# Reshaping a minibinder against an antibiotic biosynthesis monooxygenase

This site on an antibiotic biosynthesis monooxygenase from Verrucomicrobiales mixes greasy and polar chemistry. Phenylalanine, methionine and tryptophan side chains lie among charged residues and loop backbone, so a binder has to cover the hydrophobic groups without leaving their polar neighbors stranded away from water.

Target sequence: MIFAKIHYSKPYEEMHDGMLSFLESRFDRVQGGLQCDSWIWIHFGQDKVAVDTFTSMNHEVKSATHGKHVGEVMRALQEKYQVEVYPEPETEAHEAL

Starting binder, 63 residues: QSLREEYIDYLIENGKMSEDSQETFLILSKRLSDEQIKELYEIIVKSGDPRAFRELFSEYIKQ

Computed backbone of the complex, before any changes:
């Protein structure tokens, strides 16, 4: 499920380190990497919120599950970034039957 | 094993994808033609440039 998109004009490679550091300052269990995309994973027990650029050239907020963990990540990101929160989560390609 | 499957396997191994991205790529690749997969493969084989791969893949999945 895709819950939000982050809007910025810079390439995602330039956004990666700042966004990773920001999320690391707000959450305990963060990992990330800059590979073919920028990806950042925030862990909440068995749940994960992914903030990545694999399906869009700007970061999207993704989770397999609904819950307060997604809301917490989006609220944190809204403090620093222009976040478009979707009224209905979008289906990811691997979730389509 | 077909050439398309060999190209996809190569892209999974060498496309510099996270675990999440590998799963997503496998599903989204079903939308791509054999020629589109070959072009993605050629980028990684010739340059190994992850940005060029990402830009072309993004263009293909918009369709």
């Amino acid at each position: 499920m895709i819950f939000a998109k982050i809007h910025y004009s810079k390439p995602y490679e330039e956004m990666h380190d700042g966004m990773l550091s920001f999320l690391e300052s707000r959450f305990d269990r963060v990992q990330g990497g800059l590979q073919c995309d920028s990806w950042i994973w925030i862990h909440f027990g068995q749940d994960k919120v992914a903030v990545d650029t694999f399906t869009s050239m700007n970061h999207e907020v993704k989770s397999a599950t609904h819950g307060k963990h997604v809301g917490e990540v989006m609220r944190a990101l809204q403090e620093k970034y222009q976040v478009e929160v979707y009224p209905e989560p979008e289906t990811e390609a691997h979730e389509a039957l | 094993q077909s050439l398309r499957e060999e190209y996809i396997d190569y892209l999974i191994e060498n496309g510099k994808m996270s675990e999440d991205s590998q799963e997503t790529f496998l599903i989204l690749s079903k939308r791509l033609s054999d020629e589109q997969i070959k072009e993605l493969y050629e980028i990684i084989v010739k340059s190994g440039d992850p940005r060029a791969f990402r830009e072309l893949f993004s263009e293909y999945i918009k369709q």

All structures and binding effects described here are predicted by computation, and none is measured.

At the start, the binder's second and fourth helices gather around target Phe54, while a binder loop runs past target Gln35, Cys36 and Trp39. Each trial makes its swaps in the baseline, the best design so far, and is judged against it.

## Trial 1: Ser18Pro

Binder Ser18 sits in the loop before helix 2, against target Trp39. With proline there, the design ranks far worse, and no reliable bound structure emerges. Proline restricts the backbone and removes both an amide hydrogen and serine's hydroxyl, which may disturb the loop's shape.

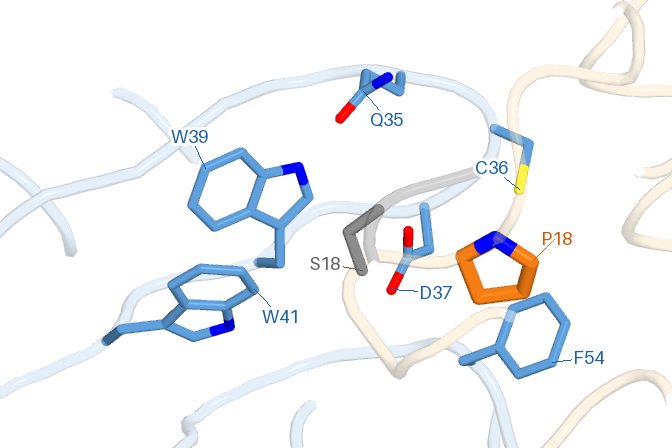
Ser18Pro laid onto the earlier design's pose, with the old side chain gray, the new one orange and target residues, including Cys36, Trp39 and Trp41, blue. Dashes in these pictures mark polar contacts in a single prediction; the discussion ignores those that don't recur across predictions.

## Trial 2: Lys16Gly + Ser58Asn

In the binder loop, Lys16 touches target Gln35 and shares a backbone hydrogen bond with target Cys36. Ser58, on helix 4, meets target Met57. Computed binding goes down with these swaps. Gly16 keeps the backbone bond but loses Gln35, while Asn58 adds a hydrogen bond to the backbone of target Ser56. Lost packing and a looser loop may outweigh that gain, though the two effects are not separated.

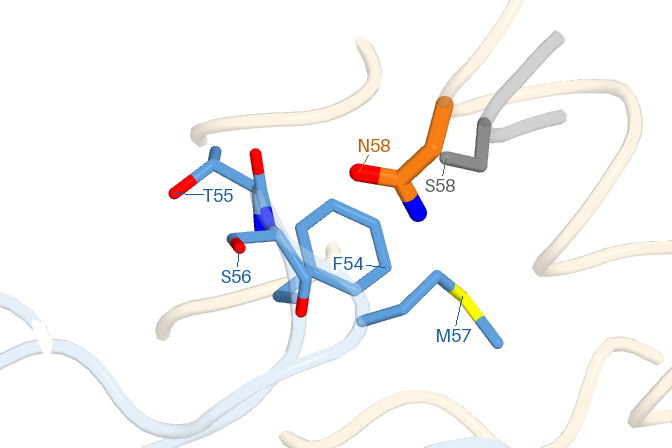
Ser58Asn beside target Phe54, Thr55, Ser56 and Met57.

## Trial 3: Lys16Met

Binder Lys16, the partner of target Gln35 and Cys36, now takes an uncharged side chain of similar length. Predicted binding is weaker. Met16 only grazes that target loop and the backbone bond disappears, although binder Thr24 gains contact with target His94. Length alone seems insufficient to hold the loop in place.

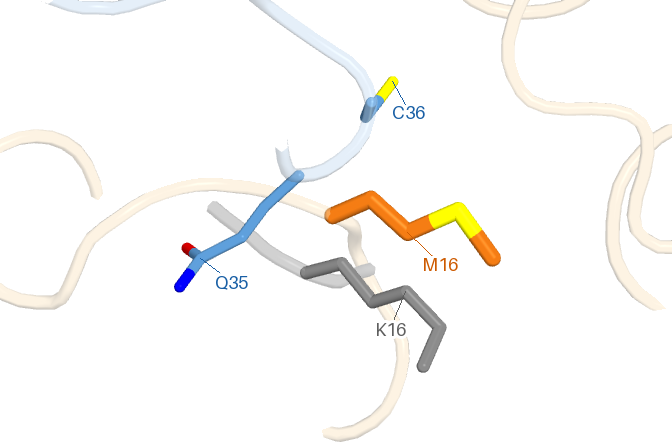
Lys16Met next to target Gln35 and Cys36.

## Trial 4: Phe57Tyr

This swap adds a hydroxyl to binder Phe57, which rests on target Phe54 from helix 4. The variant ranks worse. Tyrosine touches the same ring, so the contacts do not explain the drop. One possibility is the cost of placing a polar group in greasy surroundings.

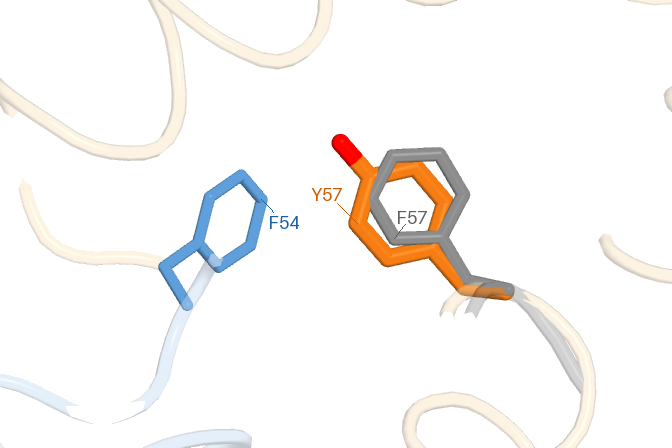
Phe57Tyr with target Phe54.

## Trial 5: Pro50Lys + Arg54His

Both binder residues lie on helix 4 and touch target Cys36. Arg54 also lies against target Phe54 and Met57 and hydrogen-bonds to the target backbone at Thr53, Phe54 and Ser56. The pair is predicted to be very damaging, leaving the binder's placement uncertain. Histidine may be too short to replace arginine's contacts, but this trial cannot assign the loss to either swap.

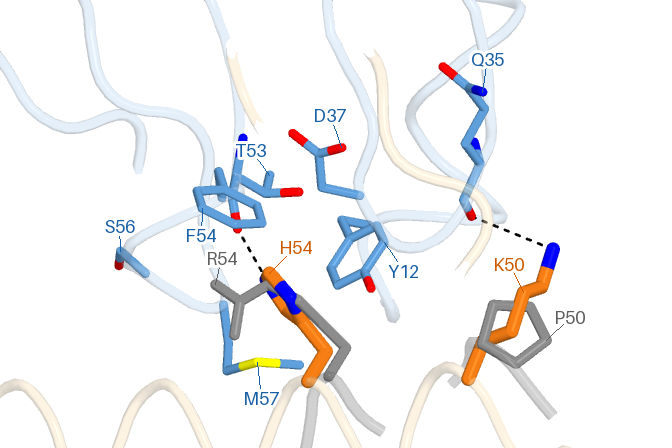
Pro50Lys + Arg54His among target residues including Tyr12, Gln35, Phe54 and Met57.

## Trial 6: Ser18Pro + Leu28Tyr

Binder Ser18 contacts target Trp39, and Leu28, on helix 2, contacts target Ala93. Computed binding falls steeply, with no dependable model of the complex. Because Ser18Pro does this alone, the result says little about tyrosine at position 28.

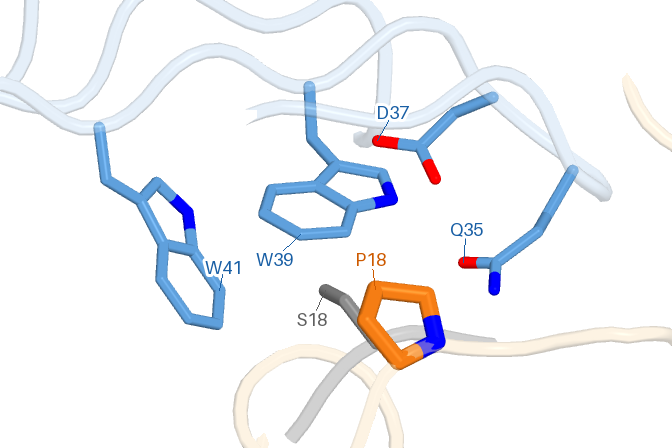
Ser18Pro near target Gln35, Asp37, Trp39 and Trp41.

## Trial 7: Phe53Asp

Aspartate replaces binder Phe53, a helix 4 ring that leans on target Cys36. Predicted binding is far weaker, and the binder cannot be placed with confidence. A small charged group probably leaves a hydrophobic gap, and may also unsettle the binder's own fold.

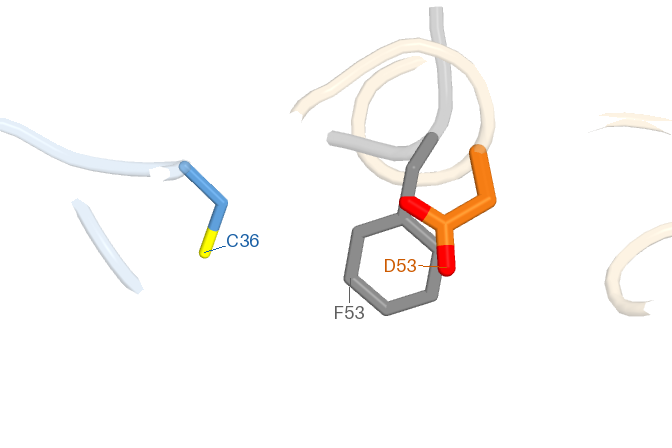
Phe53Asp overlaid on the earlier design's pose, beside target Cys36.

## Trial 8: Arg54Thr

Binder Arg54, which touches target Cys36, Phe54 and Met57 and bonds to nearby backbone, now changes alone. The design ranks worse. Thr54 hydrogen-bonds to target Tyr12 and the Cys36 backbone, but gives up target Phe54 and arginine's backbone bonds. Binder Ser58 also loses target Met57. The new bonds, and extra packing elsewhere, apparently fail to repay those losses.

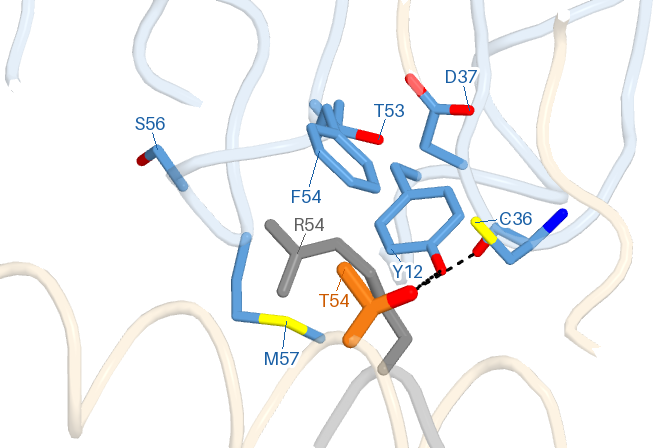
Arg54Thr amid target residues including Tyr12, Cys36, Phe54 and Met57.

## Trial 9: Ile27Ala

Binder Ile27, on helix 2, presses against target Ala93 and His94. Trimming it to alanine sends computed binding sharply up, and this design becomes the baseline. Ala27 touches the same residues, so no new partner explains the gain. The branched isoleucine may crowd the target helix, and alanine also favors a helical backbone in the binder.

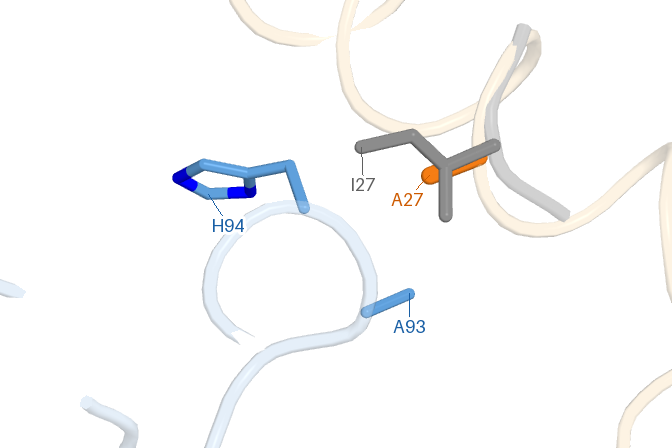
Ile27Ala facing target Ala93 and His94.

## Trial 10: Ala27Gln + Glu55Leu

Binder Ala27 sits against target Ala93 and His94, while Glu55, on helix 4, just brushes target Met57. Together the swaps rank far worse. Leu55 now rests on Met57, but Gln27 leaves Ala93 and contacts target His94 and Leu97. This fits a preference for a small residue at position 27, although Leu55 could contribute.

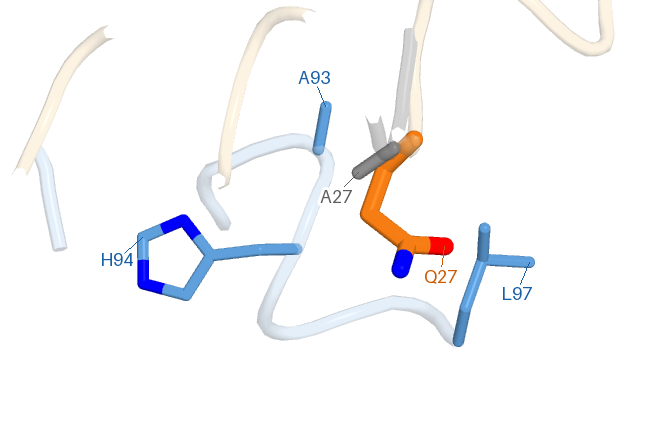
Ala27Gln with target Ala93, His94 and Leu97.

## Trial 11: Glu23Ile

Binder Glu23 lies a helical turn from Ala27 and touches target His94. Isoleucine is predicted to be advantageous and joins the baseline. It keeps the His94 contact, while binder Asp20 gains a hydrogen bond to target Trp41 and comes near the like-charged target Asp52. A nonpolar side chain may cover the histidine ring better than glutamate does.

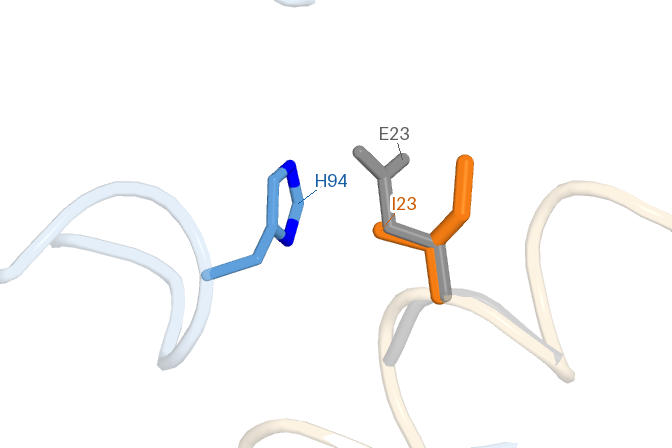
Glu23Ile beside target His94.

## Trial 12: Met17Ile

From the binder loop, Met17 reaches target Phe54. Predicted binding weakens with isoleucine. The ring contact survives and some others appear, but binder Asp20 and Ser21 lose hydrogen bonds to target Trp41 and Asp37, and binder Ile61 leaves target Thr55. Branching close to the backbone may shift how the binder sits.

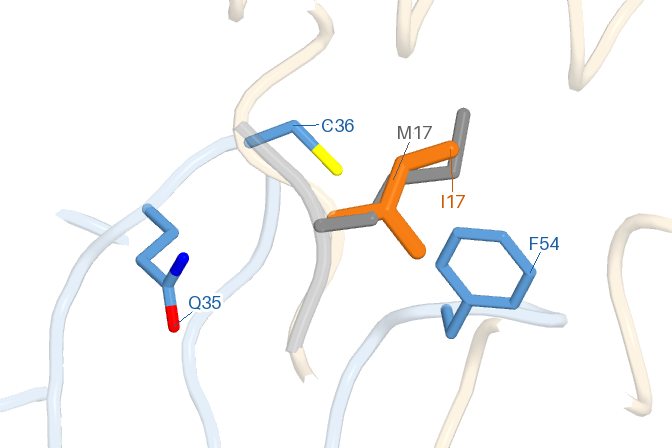
Met17Ile near target Gln35, Cys36 and Phe54.

## Trial 13: Ser18Pro

Binder Ser18 still touches target Trp39, now in a baseline carrying Ile23 and Ala27. Proline again ranks far worse. This time there is a structure to read: Pro18 contacts target Trp39 and Trp41, but the bonds from binder Lys16 to target Cys36 and from binder Asp20 to Trp41 are gone. That supports the idea that proline distorts the loop.

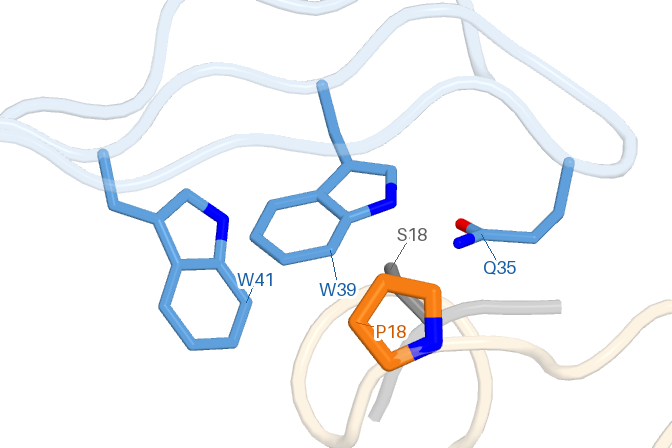
Ser18Pro alongside target Gln35, Trp39 and Trp41.

## Trial 14: Lys16Arg + Phe25Trp

Binder Lys16 engages target Gln35 and Cys36, and Phe25, on helix 2, meets target Phe54. Both swaps preserve chemical class. Computed binding drops a long way, although each new residue keeps its predecessor's contacts. The cause is unclear: tryptophan might be too bulky, but arginine cannot be ruled out.

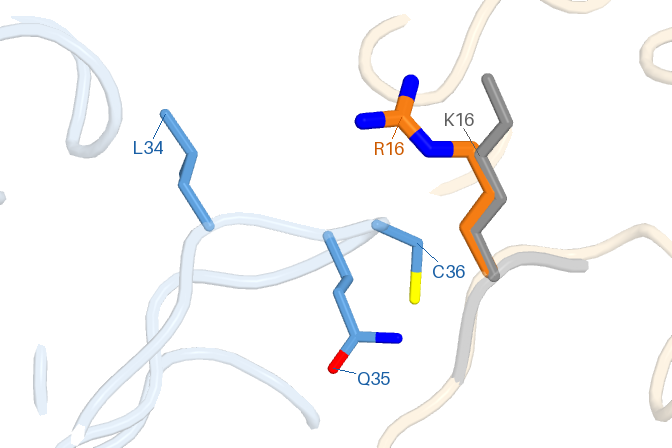
Lys16Arg by target Leu34, Gln35 and Cys36.

## Trial 15: Pro50Lys

Binder Pro50, which touches target Cys36, changes on its own here. Lysine is predicted to be tolerated, ranking about the same, and the baseline keeps proline. Lys50 retains Cys36 and adds packing and a hydrogen bond to the backbone of target Gln35, with no evident benefit. This points toward Arg54His as the problem in trial 5, though the baseline differs.

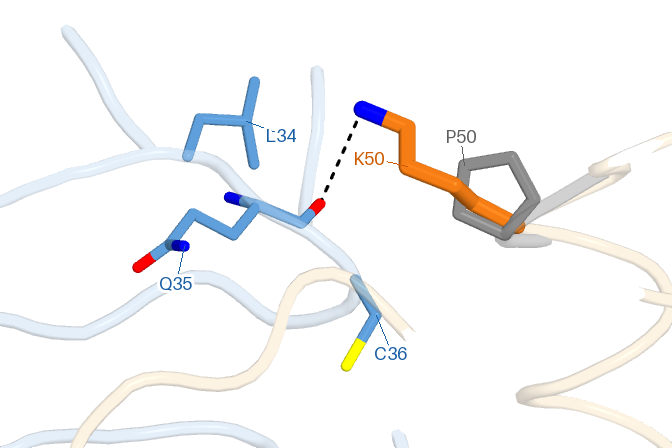
Pro50Lys opposite target Leu34, Gln35 and Cys36.

## Trial 16: Arg54Leu + Ser58Asn

Binder Arg54 touches target Cys36, Phe54 and Met57, and in this baseline bonds to the backbone of target Thr53 and Phe54. Binder Ser58, a turn away, touches Met57. Predicted binding is stronger, and both swaps enter the baseline.

Leu54 nestles among target Tyr12, Asp37, Phe54 and Met57, while Asn58 hydrogen-bonds to the backbone of target Phe54 and Ser56. The pair may divide arginine's job, with leucine supplying packing and asparagine satisfying the backbone. Neither swap is tested alone, so the credit belongs to the combination.

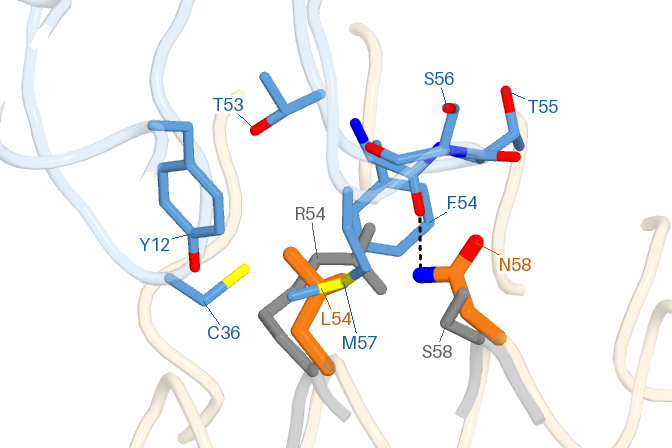
Arg54Leu + Ser58Asn with target Tyr12, Cys36 and the stretch from Thr53 to Met57.

## Trial 17: Phe25Leu + Lys62His

Binder Phe25 rests on target Phe54, and Lys62, on helix 4, scarcely reaches target Thr55. Computed binding is essentially unchanged, and neither swap is kept. Leu25 holds the Phe54 contact, and His62 hydrogen-bonds to the Thr55 backbone. Position 25 may not need an aromatic ring, unless the two swaps offset each other.

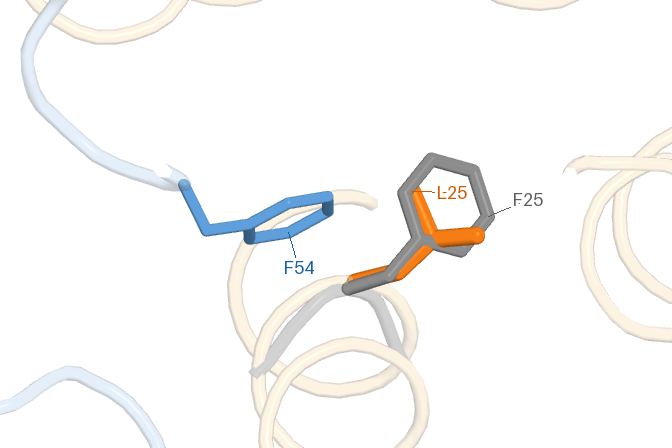
Phe25Leu against target Phe54.

## The resulting design: Glu23Ile + Ile27Ala + Arg54Leu + Ser58Asn

The best design is the baseline from trial 16. It ranks far better than the start, and its interface is predicted with confidence.

Final sequence: QSLREEYIDYLIENGKMSEDSQITFLALSKRLSDEQIKELYEIIVKSGDPRAFLELFNEYIKQ

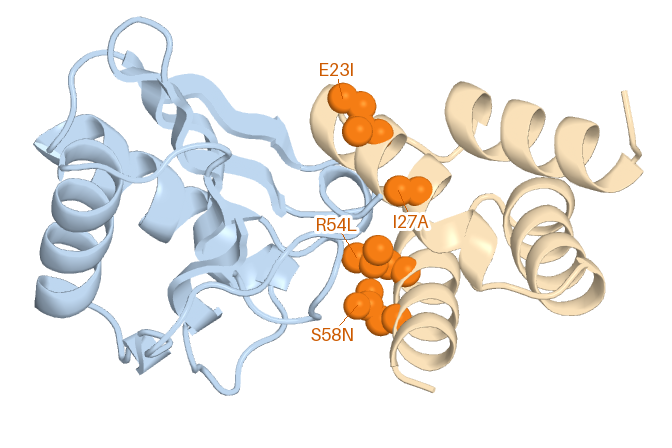
The whole final complex, with the target pale blue, the binder pale orange and side chains that differ from the start as orange spheres.

## What this target wants from a binder

The predictions favor a largely hydrophobic enclosure for target Phe54, built from binder Met17, Phe25, Leu54 and Phe57, with binder Phe53 against target Cys36. They also favor a hydrogen-bonding partner for the backbone around target Phe54, supplied best here by binder Asn58 in combination with Leu54.

Opposite target Ala93 and His94, the preferred binder residues are a small alanine at position 27 and a nonpolar isoleucine at 23. The binder loop fares best with Lys16 and Ser18, keeping its backbone bond to target Cys36. Binder Asp20 and Arg51 form salt bridges with target Lys48 and Glu13, though no swap tests their worth.

On the binder, the predictions argue most strongly against proline at 18 and aspartate at 53, and also against methionine at 16, isoleucine at 17, threonine at 54 and tyrosine at 57. Added contacts alone do not reliably raise computed binding, which appears to depend more on side chains that fit the available space while keeping the target's loop backbone hydrogen-bonded.